The target was an XRE family transcriptional regulator.

Target sequence: MKTLDSFVEEYERIQPEMDVIRAIVDARISQNLTQKQLAERTGINQADISKLENGTRNPSLNLLKRLAEGMGMVLKIEFVPKAKV

Starting binder: SSAIAKLPPSEKAELIAELDVAIDRFSKASDALGSFLGSAMDYADDRGDIAGMKEILEMQRALDAIVHDVYLTVKRTVKELNQ

In silico complex, binder last:
Amino acid sequence: MKTLDSFVEEYERIQPEMDVIRAIVDARISQNLTQKQLAERTGINQADISKLENGTRNPSLNLLKRLAEGMGMVLKIEFVPKAKV
Amino acid sequence: SSAIAKLPPSEKAELIAELDVAIDRFSKASDALGSFLGSAMDYADDRGDIAGMKEILEMQRALDAIVHDVYLTVKRTVKELNQ
Repeated sequence: MKTLDSFVEEYERIQPEMDVIRAIVDARISQNLTQKQLAERTGINQADISKLENGTRNPSLNLLKRLAEGMGMVLKIEFVPKAKV
Repeated sequence: SSAIAKLPPSEKAELIAELDVAIDRFSKASDALGSFLGSAMDYADDRGDIAGMKEILEMQRALDAIVHDVYLTVKRTVKELNQ
């Protein structure tokens, strides 16, 4: 049970952050941009974009807004009700 | 409908032990594959290989879906074991 409980708890804890990271990567690639090209458009250091996309830092709202602008995209955030058990 | 919940306590304990080992192994394997895909993405990205980046992203999404399904399965199994 310890390993099972830890697996469930850790997954639920990190999943929103991983969803954001994957959405950033997906958006960037959908615009046919490399990390270097996105860095050039945004003024964000390429190494910082790499650290973000590899999951080593949690993006601030301001960072998300700068990334969306550089990708020519609109940032939209939704809160959805949890599925009942 | 809760076949696992109906098991005797001794059989539940055996299943918990087996599942603990399986999930530990799965977590390690999925982490290793995730790390490999991240490295492959960095390689394609550094070379401006957009087509390669898209292929690797699809593989990352497929792994994400597998981990999510394992998560759902484990969550349900834990719930049934505690009944």

Nothing was measured at the bench; all structures and outcomes below are computed predictions.

## Design 1: Asn82

When tryptophan in place of binder Asn82 was modeled, the complex was essentially unaffected. The asparagine, on helix 2, had only grazed target Met1, and the larger ring found no lasting partner. The starting binder remained the parent sequence, the best so far and the basis for the next change.

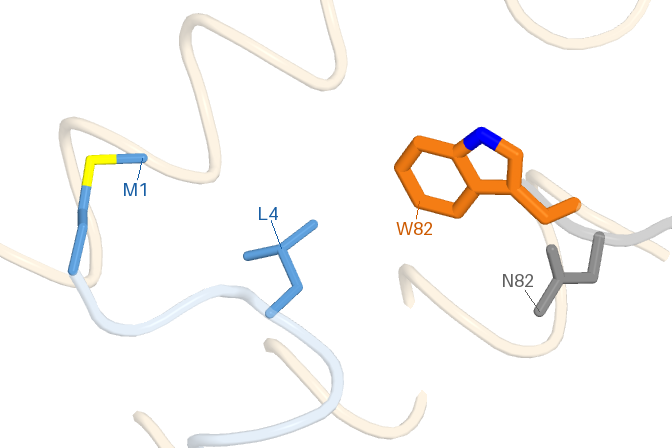
Tryptophan (orange) in place of binder Asn82 (gray), with target Met1 and Leu4 (blue). Only one of the repeated predictions is pictured each time, with dashes for its possible hydrogen bonds; the text counts only contacts that most of the models share.

## Design 2: Asp42

As for arginine in place of Asp42, the binder was predicted to bind better. This helix 1 position went from brushing target Asn54 to having no steady contact, while binder Arg61 took over from Gln60 against target Arg22. The local contacts did not explain the gain. Arg42 entered the parent sequence.

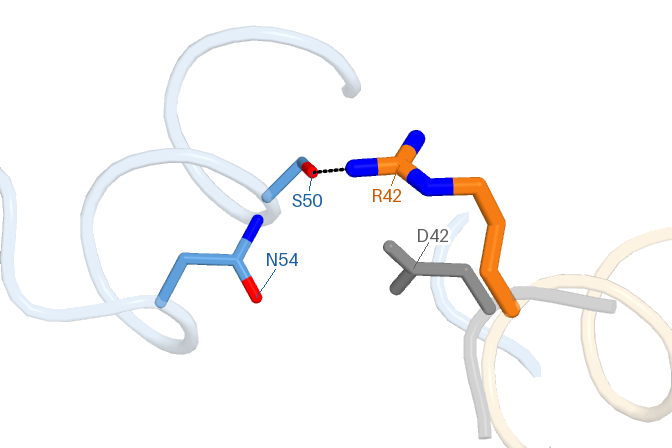
Arginine in place of binder Asp42, with target Ser50 and Asn54.

## Design 3: Asp20 and Asp64

This variant carried proline in place of Asp20 and leucine in place of Asp64; predicted affinity fell sharply, and neither was kept. On helix 1, Pro20 gave up a hydrogen bond to the backbone of target Leu4. On helix 2, Leu64 still lay against target Arg22 but could not form aspartate's salt bridge. Either loss, or proline straining the helix, could have contributed.

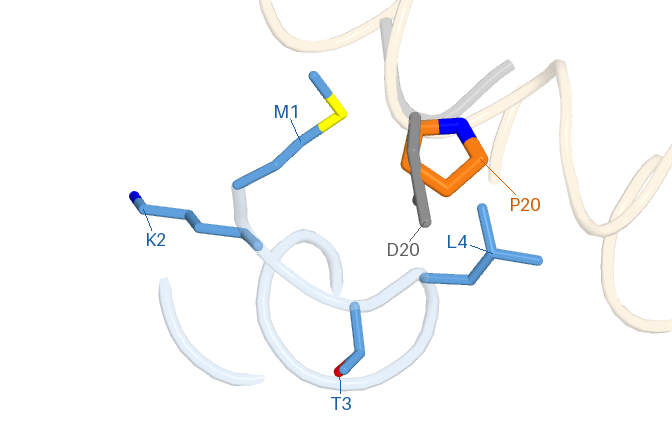
Proline in place of binder Asp20, with target Met1, Lys2, Thr3 and Leu4.

## Design 4: Leu57 and Tyr71

When isoleucine in place of Leu57 and proline in place of Tyr71 were modeled, the complex was greatly destabilized. Ile57 kept target Ile29 and added Val25 and Asp26. Binder Tyr71 had covered target Val8, Tyr11 and Glu12, hydrogen bonding to the last, whereas proline reached only target Phe7. Losing the ring and distorting helix 2 seemed the likelier cause, though the changes were not separated. Both were dropped.

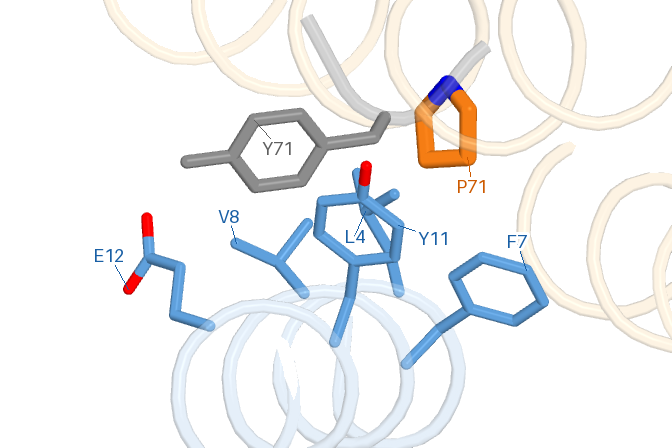
Proline in place of binder Tyr71, with target Phe7, Val8, Tyr11 and Glu12.

## Design 5: Leu57 and His68

With alanine in place of Leu57 and aspartate in place of His68, the binder ended up with far weaker predicted binding. Alanine scarcely reached target Ile29, where leucine had rested, while Asp68 preserved histidine's hydrogen bond to target Tyr11. Lost nonpolar packing was a plausible cause, but the new charge could not be excluded. The parent sequence stood.

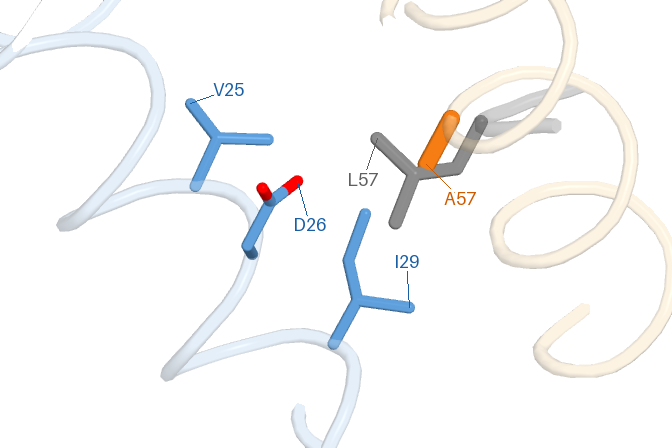
Alanine in place of binder Leu57, with target Val25, Asp26 and Ile29.

## Design 6: Lys54 and Val67

The binder received isoleucine in place of Lys54 and methionine in place of Val67; computed affinity roughly matched the parent sequence, which was retained. Position 54 lost its hydrogen bond to target Asn32 and most of its contact with Ile29, and position 67 loosened against target Tyr11. These helix 2 contacts appeared dispensable in this combination.

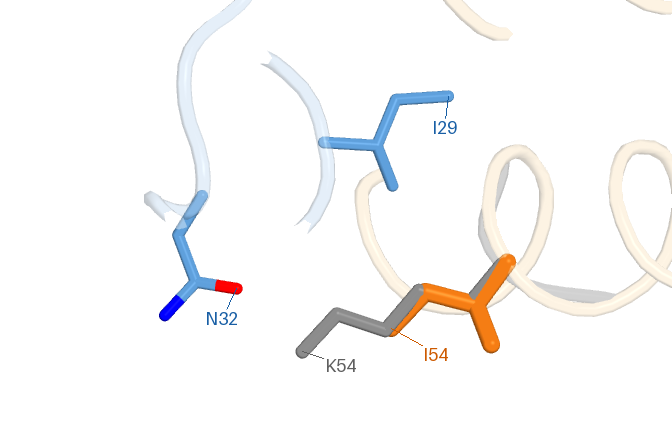
Isoleucine in place of binder Lys54, with target Ile29 and Asn32.

## Design 7: Phe36 and Val78

Modeling lysine in place of Phe36 and isoleucine in place of Val78 stabilized the complex. Isoleucine, one carbon larger, kept valine's contact with target Leu4 and also reached Met1. Position 36, on helix 1, had no stable target contact before or after, although binder Phe26 now met target Phe7. Neither change could be credited alone, and both joined the parent sequence.

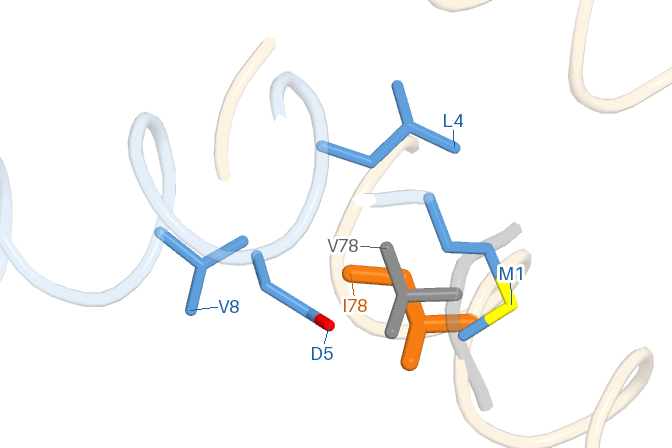
Isoleucine in place of binder Val78, with target Met1, Leu4, Asp5 and Val8.

## Design 8: Arg25

As for alanine in place of Arg25, the binder was expected to bind about as well as before. Neither side chain engaged the target from this helix 1 position, which probably explained the tolerance. The parent sequence kept arginine.

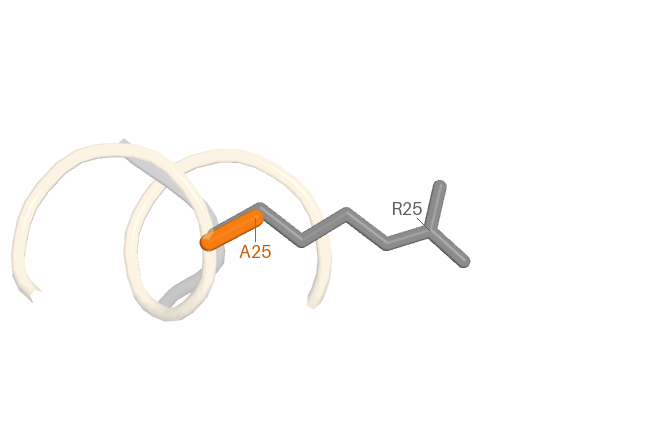
Alanine in place of binder Arg25, with no target residue near enough to draw.

## Design 9: Tyr71

This variant had lysine in place of Tyr71; predicted affinity dropped far below that of the parent sequence. Lysine still touched target Phe7 and Tyr11 but lost Val8 and the hydrogen bond to Glu12, forming no salt bridge in return. Together with design 4, this suggested that the site favored a broad ring with a polar tip. Tyrosine stayed.

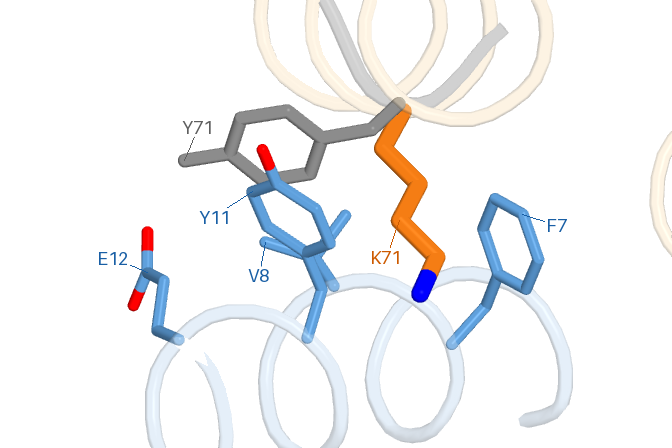
Lysine in place of binder Tyr71, with target Phe7, Val8, Tyr11 and Glu12.

## Design 10: Lys79

When arginine in place of Lys79 was modeled, the stability of the complex hardly moved. Lysine had made no persistent contact from helix 2, and arginine, with the same charge, merely skimmed target Val85. The change was not carried forward.

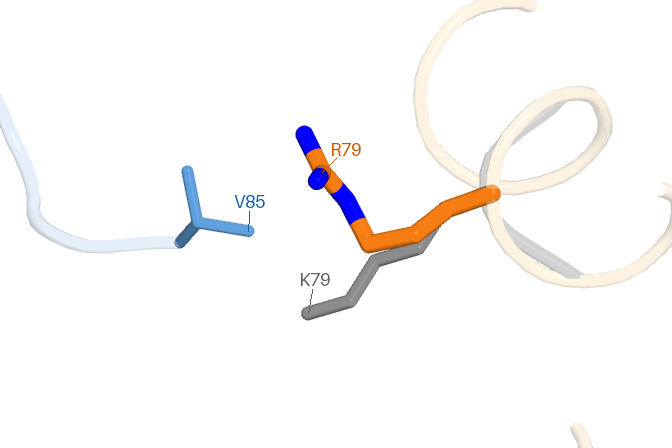
Arginine in place of binder Lys79, with target Val85.

## Design 11: Met53

With arginine in place of Met53, the binder was predicted to bind much worse. Methionine, on helix 2, had nestled against target Ile29 and Thr34. Arginine instead hydrogen bonded to target Asn32 and the Leu33 backbone, bringing its charge close to target Arg28. Repulsion and lost packing probably outweighed the new bonds. Methionine was retained.

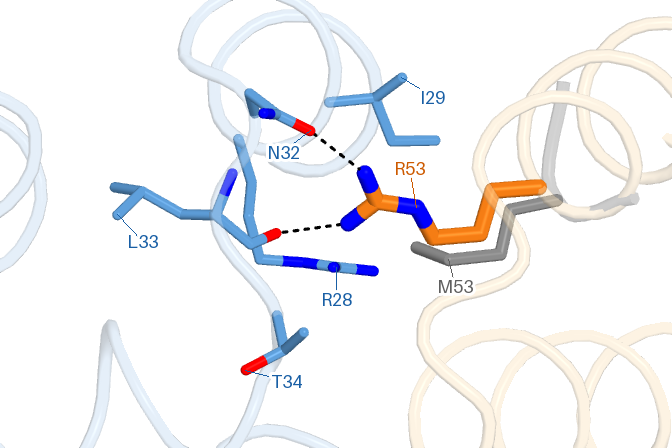
Arginine in place of binder Met53, with target Arg28, Ile29, Asn32, Leu33 and Thr34.

## Design 12: Val21 and Val67

The binder carried glutamate in place of Val21 and threonine in place of Val67; computed affinity decreased steeply, and both were discarded. Position 21, on helix 1, held no steady contact in either form. Threonine, similar to valine in shape but more polar, lost touch with target Tyr11, and binder Phe26 left target Phe7. The contacts did not establish which change was responsible.

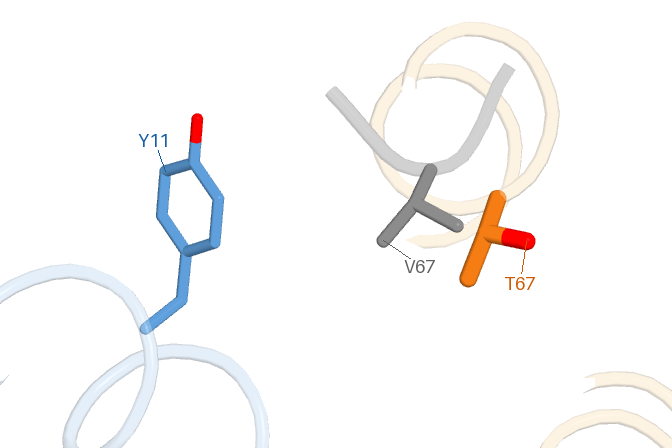
Threonine in place of binder Val67, with target Tyr11.

## Design 13: Met53 and Lys54

When phenylalanine in place of Met53 and histidine in place of Lys54 were modeled, the complex was strongly destabilized. Phe53 kept target Ile29 but lost Thr34, and His54 lost the hydrogen bond to target Asn32. Binder Met41 also came away from target Ile29. The rigid rings may have fitted this patch less well than flexible chains. Neither was adopted.

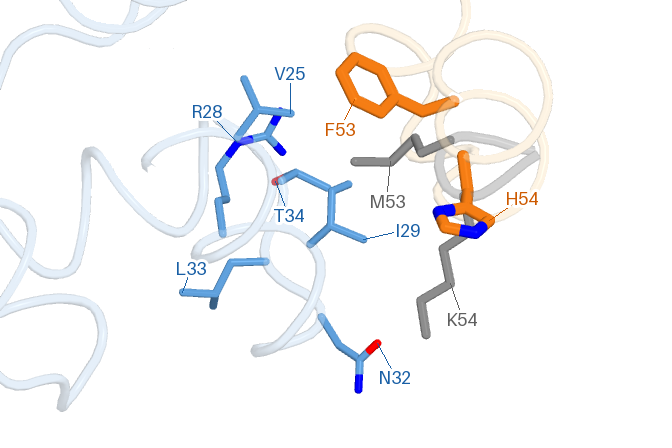
Phenylalanine and histidine in place of binder Met53 and Lys54, with target Ile29, Asn32 and Thr34.

## Design 14: Val67 and Asn82

As for threonine in place of Val67 with arginine in place of Asn82, predicted binding ended up about level with the parent sequence, which stood. Arg82 leaned on target Met1 and formed a salt bridge with target Asp5, while binder Asp64 lost its bridge to target Arg22. Thr67 stayed against target Tyr11 this time, so threonine was either tolerable in itself or offset by Arg82.

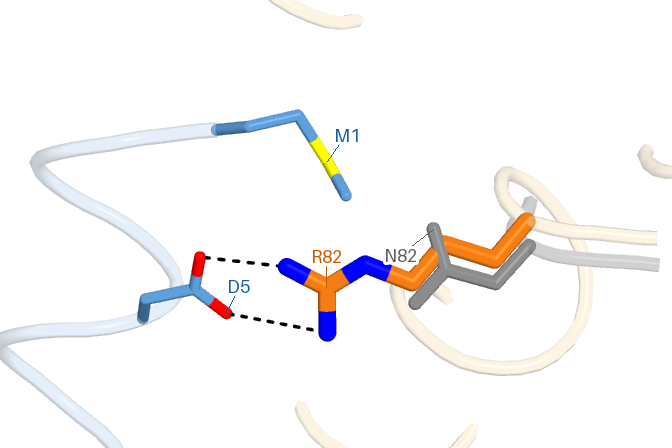
Arginine in place of binder Asn82, with target Met1 and Asp5.

## Design 15: Ile16 and Glu58

This variant had arginine in place of Ile16 and lysine in place of Glu58; predicted affinity increased, and it became the parent sequence. On helix 1, position 16 traded packing against target Met1 for glancing contact with Leu4 and Asp5. Binder Asp24 picked up target Met1 and a hydrogen bond to the Lys2 backbone. Position 58, on helix 2, remained without a steady partner. Added positive charge may have suited the target's acidic residues, but neither change was tested alone.

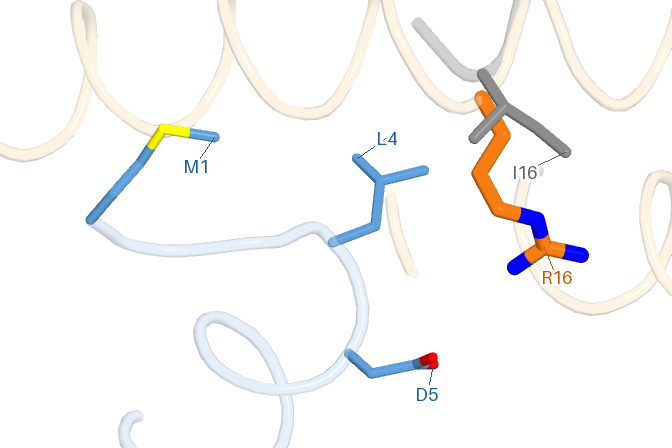
Arginine in place of binder Ile16, with target Met1, Leu4 and Asp5.

## Design 16: Asp20 and Arg42

Modeling asparagine in place of Asp20 and glutamine in place of Arg42 left the complex about as stable. Asn20 preserved the contact with target Thr3 and the hydrogen bond to the Leu4 backbone, suggesting that charge was unnecessary there. Gln42 hydrogen bonded to target Gln35 and Ser50, whereas arginine had only brushed Asn54. The parent sequence was unchanged.

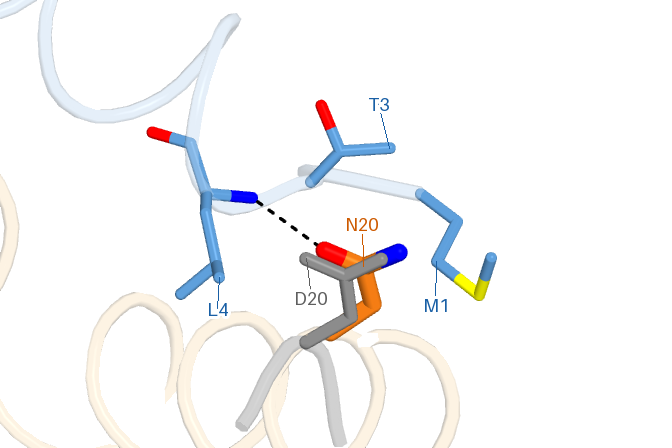
Asparagine in place of binder Asp20, with target Met1, Thr3 and Leu4.

## Design 17: Ile78

With valine back in place of Ile78, the binder was predicted to bind about as well. Valine held target Leu4 and lost Asp5. The extra carbon thus seemed to matter little, hinting that Lys36 had contributed in design 7, although the surrounding sequence had since changed. Isoleucine stayed.

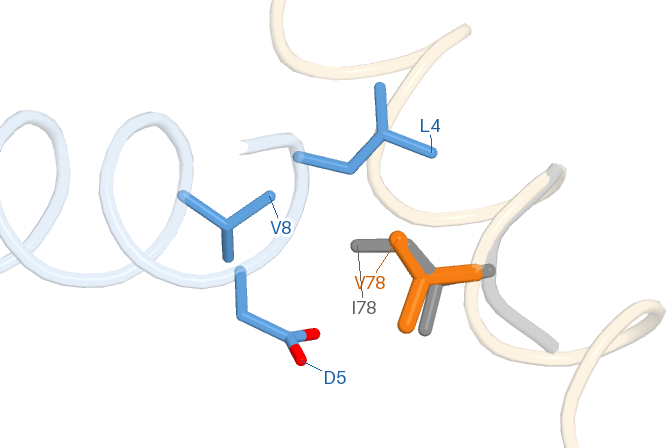
Valine in place of binder Ile78, with target Leu4, Asp5 and Val8.

## Design 18: Lys54 and Val70

The binder received aspartate in place of Lys54 and leucine in place of Val70; computed affinity decreased, and neither was kept. Asp54 lost the bond to target Asn32 and most contact with Ile29, but similar losses had been tolerated in design 6. Leu70 maintained valine's contact with target Phe7, while binder Phe26 lost its own. Charge reversal or crowding by leucine might have been responsible.

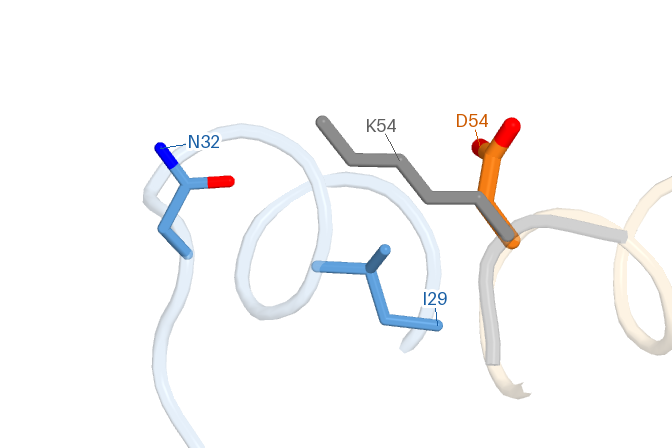
Aspartate in place of binder Lys54, with target Ile29 and Asn32.

## Resulting sequence

Design 15 was the best overall, with a confidently modeled interface and far better predicted binding than the start. It carried Arg16, Lys36, Arg42, Lys58 and Ile78.

Final binder: SSAIAKLPPSEKAELRAELDVAIDRFSKASDALGSKLGSAMRYADDRGDIAGMKEILKMQRALDAIVHDVYLTVKRTIKELNQ

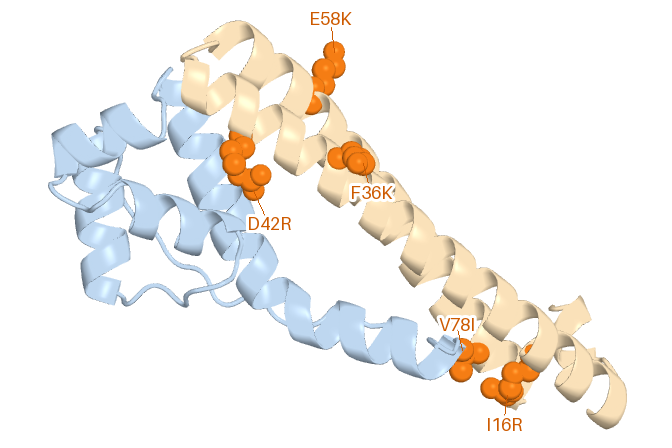
The whole final complex, with the target pale blue, the binder pale orange and side chains differing from the start as orange spheres.

## What the predictions favored

The predictions favored nonpolar cover for target Leu4, Phe7, Val8 and Tyr11, supplied by binder Leu19, Ile23, Phe26, Val67, Val70, Val74 and either isoleucine or valine at 78. Tyrosine at 71, hydrogen bonded to target Glu12, was a particularly clear preference. Around target Ile29, they favored flexible hydrophobic chains: binder Met41, Leu57 and especially Met53.

Polar contacts bordered these patches. Aspartate or asparagine at binder position 20 accepted a backbone hydrogen bond, and binder Asp45, Arg61, Asp64 and Lys75 paired with target Arg28, Asp26, Arg22 and Glu12, respectively. Every improvement added positive charge at positions with little direct contact, though such additions did not always help.

The models argued against lysine at 71 and arginine at 53. Less certainly, because these came in paired changes, they also disfavored proline within either helix, alanine at 57, rings at 53 and 54, and new acidic side chains at 21, 54 or 68.